Designing a minibinder against a Mor domain protein

The target is a Mor transcription activator domain-containing protein from Rhodocyclales.

Target sequence: MTPELLAELSRYPMFPRTAVDLVRVAGIEGAAALITAWPGQEWPAPTRPGGSNAQGARRWEQLVEIVGADIAKRIVKWCGGGMLIVPNLKMVLHQRNQEVIRSEYDALIRGGYSSPEAVFELGIKYNLNGRAIERIVRQPDTELTQPLGQGCLF

Starting binder sequence: MKKYKPTKISFNKKKPKEEAKKHFKKALEEALEKQEDNPDQGYVPYEKGDKLIIMLFYEDKDEKDPDTALVEAELEK

Predicted starting complex, target first:
């Protein structure tokens, strides 16, 4: 998980609240590092930076190794001895991959492929059967991306 | 201080709330001026090369499903 990919995933409807919270407390780089290191894990935070006993000290050192001391301090203060929930982002990655497949399908059709030819090529590329590809390409995209410029909302 | 020009925005929702869009505009202006993370004001910037990526977020107190936006900005000369 790179910071760039994590940021890209944030524009998808399935981007989970836990990932939003993690980015807010750890920043994009810290959140990406945690998701890479501890995908889908629930990590019991020490009650304070550095911990108050041997177990807390080990947990503190684990976190510092991943995100550095400054970000680790922010996370531990935020958790207050509770659980840190680290998403794996599997559902939002799946949503993004479906969008990529749809974009590639449209490009193949514009490039002269028949629908069956495009479905076959994408099935090979993404290791999915033809019914799965057909279901994906039948769905509309769910995101709105717009250029910023004169007359734009921003 | 580096100057960035926003070039595109993406929303997590097809129809973002009007309150969210108003907040995003304000947060984006502040993010471009300060270029520091301020999660309490609803933005987290990430600088890479000549690009600035800004994650914007807005949540209603009564909702569990936050509005988010992603802005890409490019460095001006």
């Amino acid at each position: 998980m790179t910071p760039e990919l994590l940021a890209e995933l944030s524009r998808y409807p399935m981007f989970p609240r836990t990932a939003v919270d993690l980015v807010r407390v750890a920043g994009i780089e810290g959140a990406a590092a945690l998701i890479t290191a501890w995908p889908g894990q629930e990590w019991p935070a020490p009650t304070r930076p550095g911990g108050s006993n041997a177990q807390g000290a080990r947990r503190w050192e684990q976190l510092v190794e991943i995100v550095g001391a400054d970000i680790a301090k922010r996370i531990v203060k935020w958790c207050g001895g509770g659980m840190l929930i680290v998403p794996n982002l599997k559902m939002v990655l799946h949503q993004r991959n479906q969008e990529v497949i749809r974009s590639e399908y449209d490009a193949l059709i514009r490039g002269g492929y028949s629908s069956p030819e495009a479905v076959f090529e994408l099935g090979i590329k993404y290791n999915l059967n033809g019914r799965a590809i057909e279901r994906i390409v039948r769905q509309p995209d769910t995101e709105l991306t717009q250029p910023l410029g004169q007359g734009c909302l921003f | 201080m580096k100057k960035y020009k926003p070039t595109k925005i993406s929303f997590n929702k097809k129809k973002p709330k009007e309150e969210a869009k108003k907040h995003f505009k304000k947060a984006l202006e502040e993010a471009l001026e300060k270029q520091e993370d301020n999660p309490d004001q609803g933005y987290v910037p990430y600088e890479k090369g000549d690009k600035l990526i800004i994650m914007l977020f807005y949540e209603d107190k009564d909702e569990k499903d936050p509005d988010t936006a992603l802005v890409e900005a490019e460095l001006e000369k």

All structures and binding outcomes here are computed, not measured.

The first candidate is P6F/I9V/L70P. In the binder's first strand, Pro6 touches target Leu148, while Ile9 pairs backbones with target Gln146 and contacts Leu148 and Phe154. Fourth-strand Leu70 meets target Ala7. The swaps are predicted to be severely damaging. No reliable binding pose emerges, perhaps partly because proline disrupts a strand's hydrogen bonding.

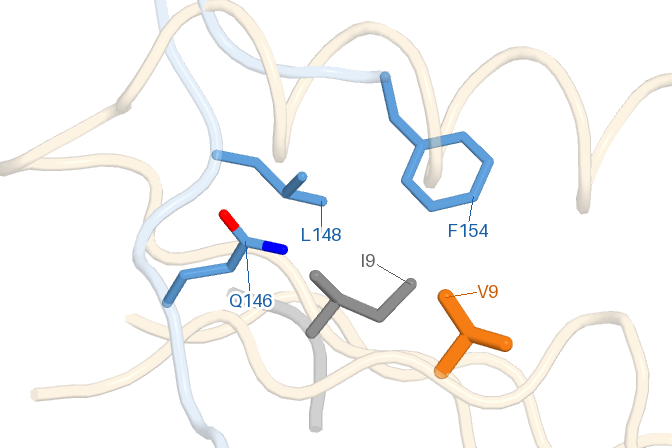
I9V overlaid on the parent pose, with the old side chain gray, the new one orange, and target Gln146, Leu148 and Phe154 blue. Each close-up shows one of several predicted models, with close polar atoms joined by dashes; the text follows the consensus of the predictions, so the two can differ.

P6F/K8F/I9R, again made from the starting sequence, changes binder Pro6 and Ile9 along with Lys8, which rests on target Thr145. A much weaker binder is expected. Its placement is uncertain, but arginine's charge probably suits the target's oily Leu148 and Phe154 poorly.

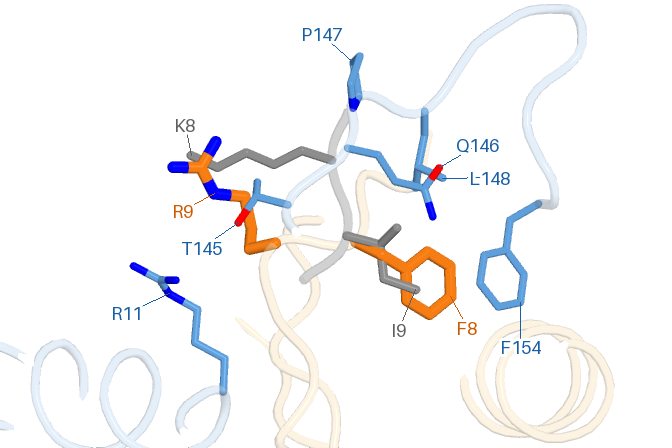
I9R and K8F on the parent pose, near target Thr145, Leu148 and Phe154.

F11K/F24Y/F57K replaces three binder phenylalanines. First-strand Phe11 and helical Phe24 both touch target Phe154, and third-strand Phe57 lies against target Arg24. The combination is predicted to be strongly deleterious. The contacts are unresolved, though the lysines may cost nonpolar packing, and one could repel that arginine.

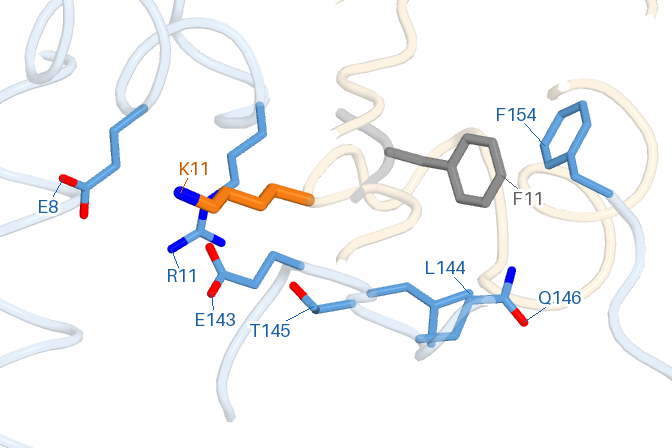
F11K on the parent pose, near target Leu144 and Phe154.

I9K/F24K puts lysines at two binder positions that flank target Phe154. This candidate is expected to bind far more weakly. It has no dependable pose, plausibly because burying charges around an aromatic ring is costly.

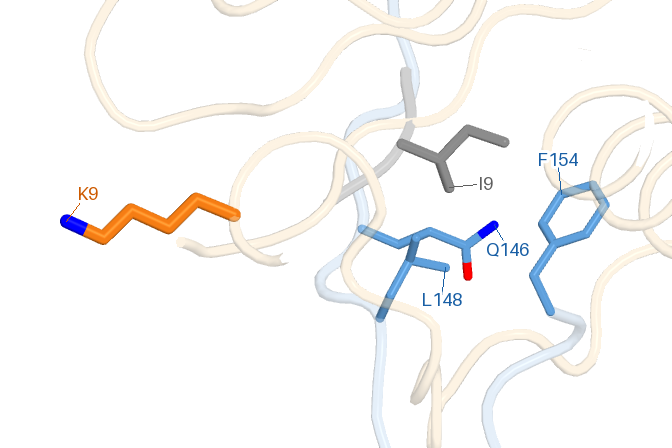
I9K on the parent pose, beside target Leu148 and Phe154.

In N12W/P66E, the outgoing binder residues are loop Asn12, touching target Arg11, and fourth-strand Pro66, touching target Arg17. The pair is predicted to be damaging. Glutamate might seem a natural partner for arginine, but without trustworthy contacts the result stays unexplained.

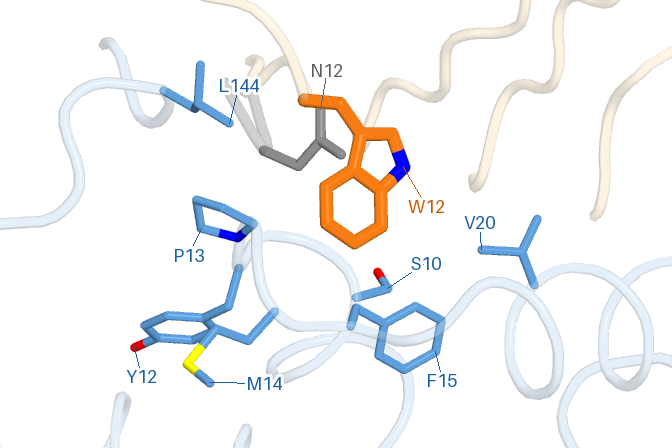
N12W with target Tyr12, Pro13 and Phe15.

I9Y/F57E alters the binder's contacts with target Leu148 and Phe154 at one site and target Arg24 at the other. The prediction is a much weaker binder, with no settled pose. Tyrosine may fit the isoleucine's space badly, and glutamate lacks phenylalanine's broad packing face.

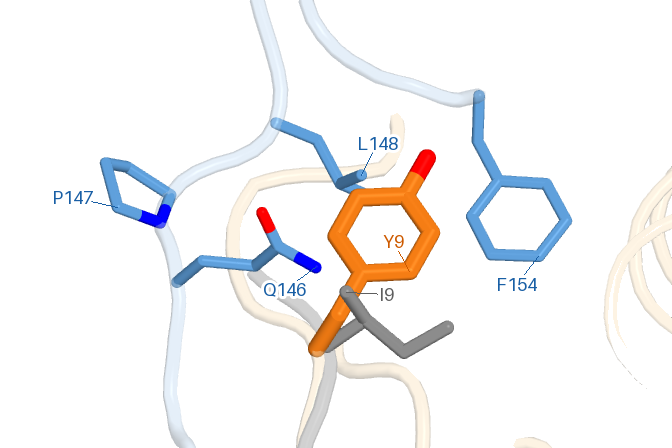
I9Y on the parent pose, near target Gln146, Leu148 and Phe154.

F11E/V71F changes binder Phe11, which pairs backbones with target Leu144 besides touching Phe154, and fourth-strand Val71, which grazes target Leu148. These swaps are predicted to be highly deleterious. No clear complex forms in the model; losing the ring at position 11 is one possible cause.

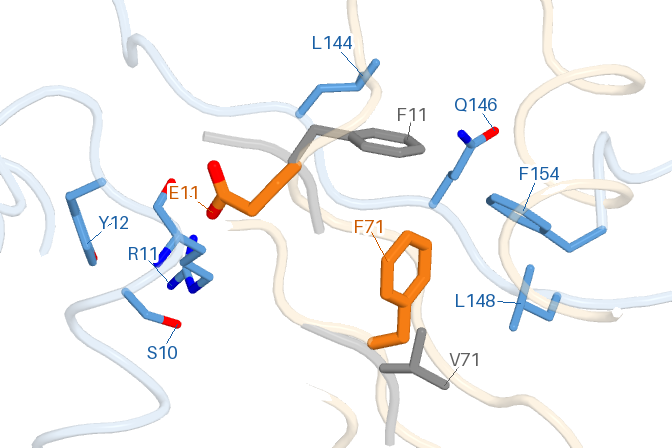
F11E and V71F on the parent pose, with target Leu144, Leu148 and Phe154.

D37N/P66Y replaces binder Asp37, a loop residue salt-bridged to target Arg74, and Pro66, which leans on target Arg17. This candidate is expected to be a stronger binder and becomes the parent sequence. Binder Asn37 holds no lasting contact, but Tyr66 lies against target Arg17, Val20 and Arg24 and hydrogen-bonds to Asp21 and Arg24. Binder Lys14 also gains contact with target Leu144. A ring with a polar tip seems suited to this partly charged helix, though neither swap is tested alone.

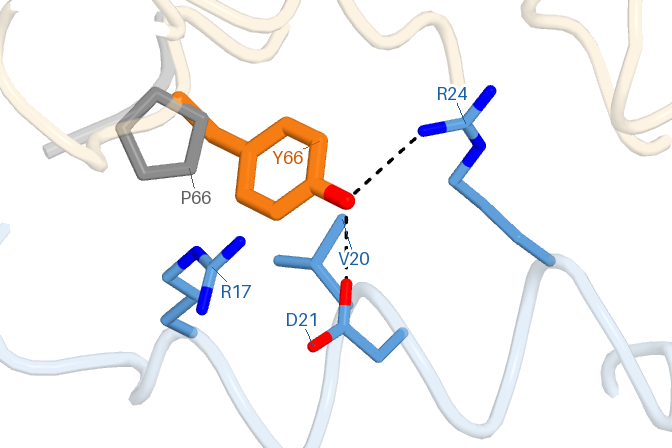
P66Y among target Arg17, Val20, Asp21 and Arg24.

M55A/Y66F removes that tyrosine's hydroxyl and shortens the binder's third-strand Met55, which spans target Ala7, Ser10, Val23 and Ile28. Together they are predicted to be very damaging. The pose becomes uncertain, and lost hydrogen bonds, a nonpolar cavity or both could be responsible.

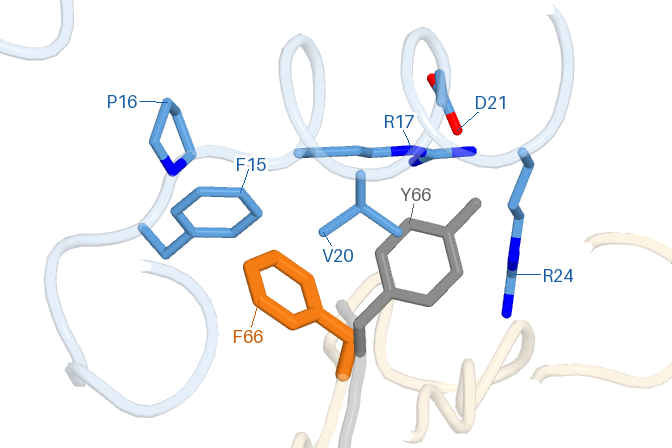
Y66F with target Arg17, Val20, Asp21 and Arg24.

K8N/Y66D swaps binder Lys8, against target Thr145, and Tyr66, against the target helix carrying Asp21. Much weaker binding is expected. There is no reliable pose, but aspartate would cover less of that helix and might repel its acidic residue.

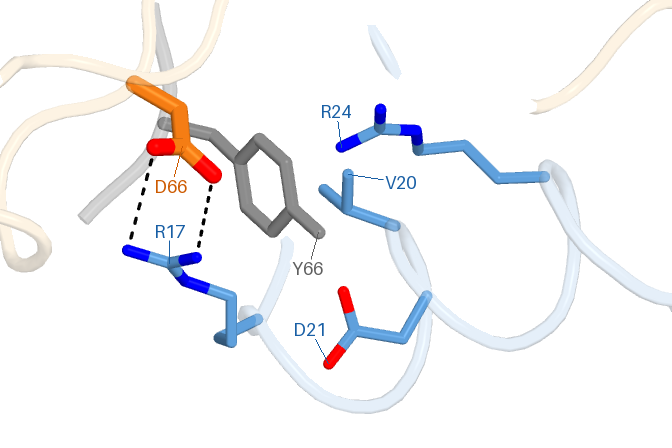
Y66D with target Arg17, Asp21 and Arg24.

I9F/K13R/V71T changes binder Ile9, beside target Leu148 and Phe154, and two marginal contacts: loop Lys13 near target Leu144, and Val71 near target Leu148. The trio is predicted to be strongly deleterious. Its contacts cannot be assigned, though position 9 may need a particular shape as well as hydrophobicity.

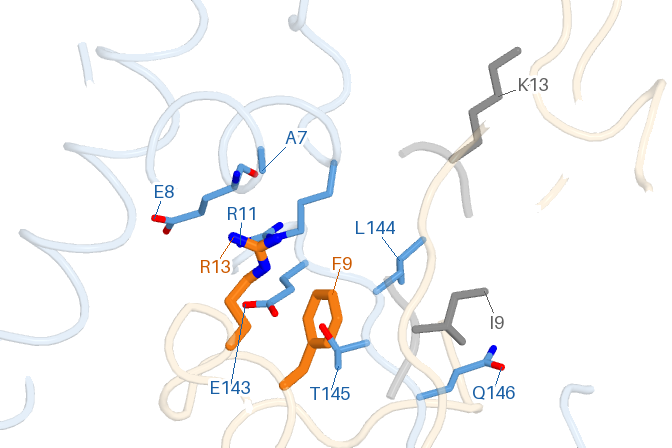
K13R and I9F on the parent pose, with target Leu144 and Gln146.

S10R/Y46H/F57M spans three binder strands. Ser10 touches target Arg11 and hydrogen-bonds to Thr145; Tyr46 covers target Pro3, Glu4, Ile28 and Glu29; and Phe57 meets target Val20 and Arg24. A far weaker binder is expected, and its placement is unclear. Repulsion between the new arginine and target Arg11 is one of several possible reasons.

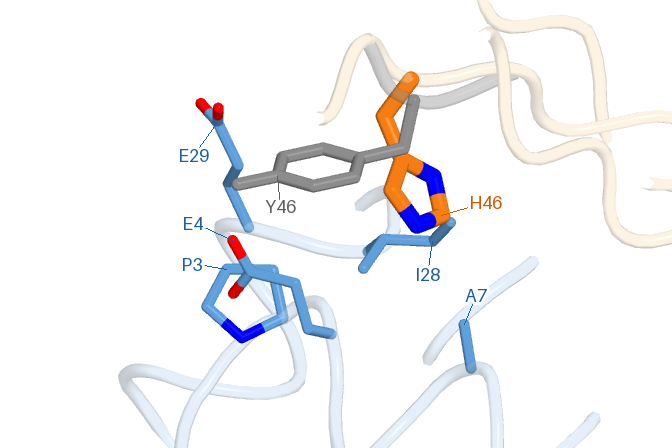
Y46H on the parent pose, near target Pro3, Glu4, Ile28 and Glu29.

F11R/K25G replaces binder Phe11 and helical Lys25, both neighbours of target Phe154. The swaps are predicted to be severely damaging. No convincing pose results, perhaps because that ring loses its cover or glycine loosens the binder's helix.

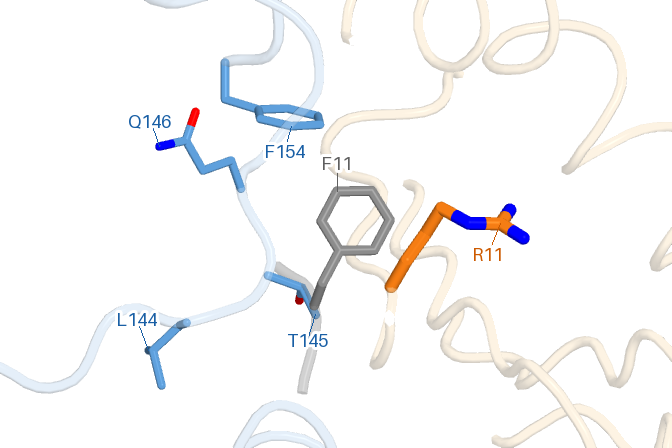
F11R with target Leu144, Gln146 and Phe154.

D65N/T68I edits the binder's fourth strand, where Asp65 has no stable target contact and Thr68 hydrogen-bonds to the backbone of target Ser10. The pair is predicted to be beneficial, and both swaps join the parent sequence. Binder Asn65 brushes target Arg17 and Ile68 nestles against target Ser10, while binder Glu59 loses its salt bridge to target Arg24. Nonpolar packing may be worth more here than the hydrogen bond, although removing a charge could also contribute.

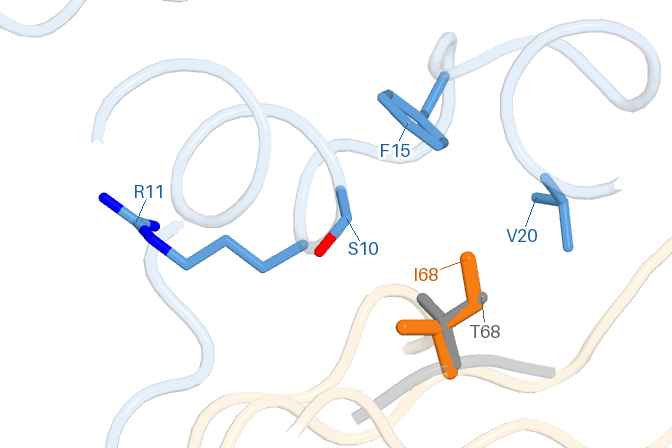
T68I with target Ser10, Arg11, Phe15 and Val20.

N37D/P45V/Y46L restores the binder's loop aspartate, where Asn37 grazes target Gly27, and changes two second-strand residues. Pro45 makes no steady contact, and Tyr46 covers target Pro3, Glu4, Ile28 and Glu29, hydrogen-bonding to Glu4. The set is predicted to be advantageous, and all three are carried forward. Binder Leu46 covers the same patch without the hydrogen bond, Val45 skims target Ile28, and Asp37 only grazes target Gly27. Binder Pro6 loses touch with target Leu148. The contacts do not clearly explain the gain; valine may simply support the strand better than proline.

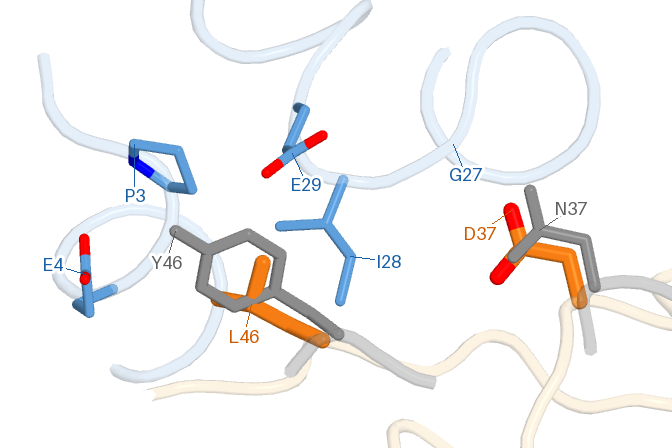
Y46L and N37D with target Pro3, Glu4, Gly27 and Ile28.

S10Y/I53K changes binder Ser10, which meets target Arg11 and Thr145, and third-strand Ile53, which lightly touches target Ala7. This candidate is expected to be a much weaker binder. Binder Tyr10 keeps both neighbours but not the hydrogen bond to target Thr145. Although binder Leu70 gains contact with target Arg11, Thr7 loses its backbone bond to target Leu148, Lys8 leaves target Thr145, and Phe11 leaves target Phe154. The bulky ring may pry the paired strands apart, though the new lysine could share the blame.

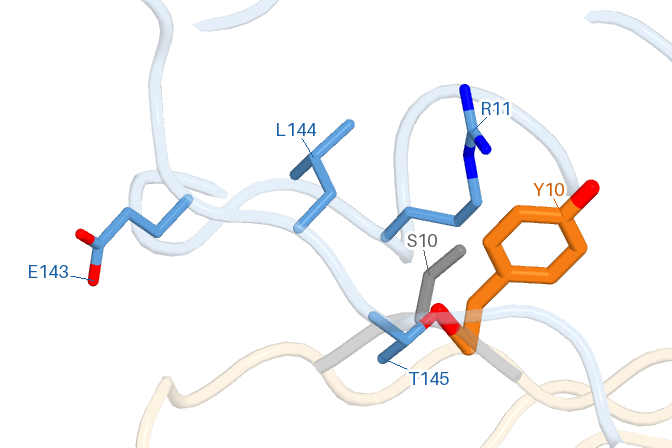
S10Y with target Arg11, Leu144 and Thr145.

M55L/Y66E/I68Y replaces binder Met55, on target Ala7, Ser10, Val23 and Ile28; Tyr66, bonded to target Asp21 and Arg24; and Ile68, on target Ser10. The combination is predicted to be deleterious. Binder Leu55 keeps only target Ser10 and Ile28. Binder Glu66 forms salt bridges with target Arg17 and Arg24 but sits near the like-charged Asp21, while binder Tyr68 bonds to the backbone of target Ser10 and reaches Val20. Some contacts appear elsewhere, including binder Asp37's bridge to target Arg74, yet binder residues 10 to 12 lose others, including the backbone bond to target Leu144. The new attractions apparently cannot offset the repulsion and lost packing.

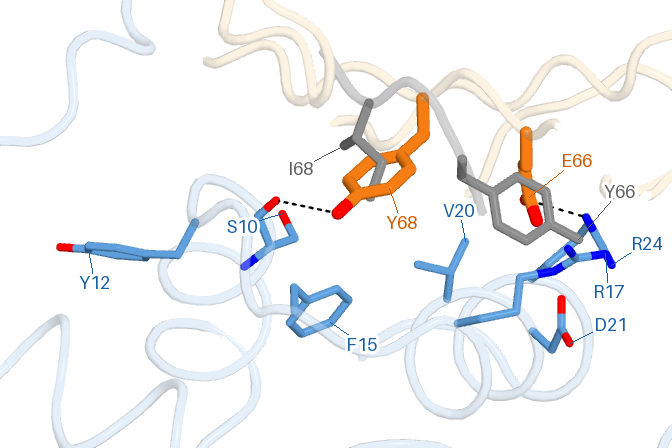
Y66E and I68Y with target Ser10, Arg17, Asp21 and Arg24.

The best design overall is P45V/Y46L/D65N/P66Y/T68I. It is expected to be a much stronger binder than the start, and its interface is modelled with confidence.

Final binder sequence: MKKYKPTKISFNKKKPKEEAKKHFKKALEEALEKQEDNPDQGYVVLEKGDKLIIMLFYEDKDEKNYDIALVEAELEK

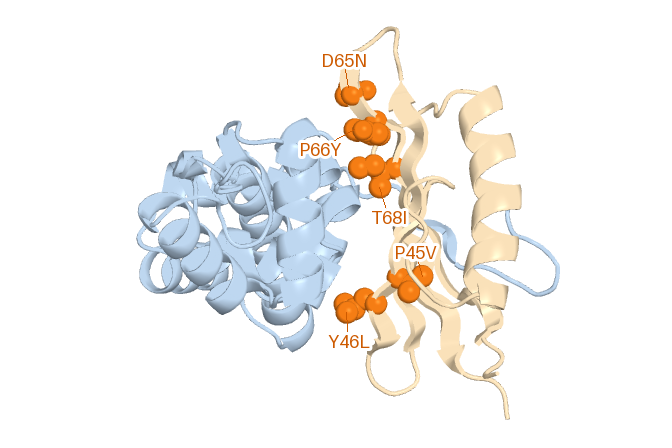
The final complex, with the target pale blue, the binder pale orange and side chains that differ from the start as orange spheres.

The predictions favor a binder whose first strand pairs with target residues 144 to 148, with a small hydrogen-bonding serine at position 10. Binder Ile9, Phe11 and Phe24, helped by Lys25 and Leu28, give target Phe154 a largely nonpolar surround. Against the target's helices, the favored binder has leucine at 46 beside a strand-friendly valine at 45, a long methionine at 55, phenylalanine at 57 and isoleucine at 68. Tyrosine at 66 supplies both packing and hydrogen bonds.

Because the swaps all come in groups, individual preferences remain inferences. Still, the predictions argue against putting charges at binder positions 9, 11 and 24, reshaping Ile9, enlarging Ser10, shortening Met55, or exchanging the rings at 57 and 66 for acids just because target arginines lie nearby.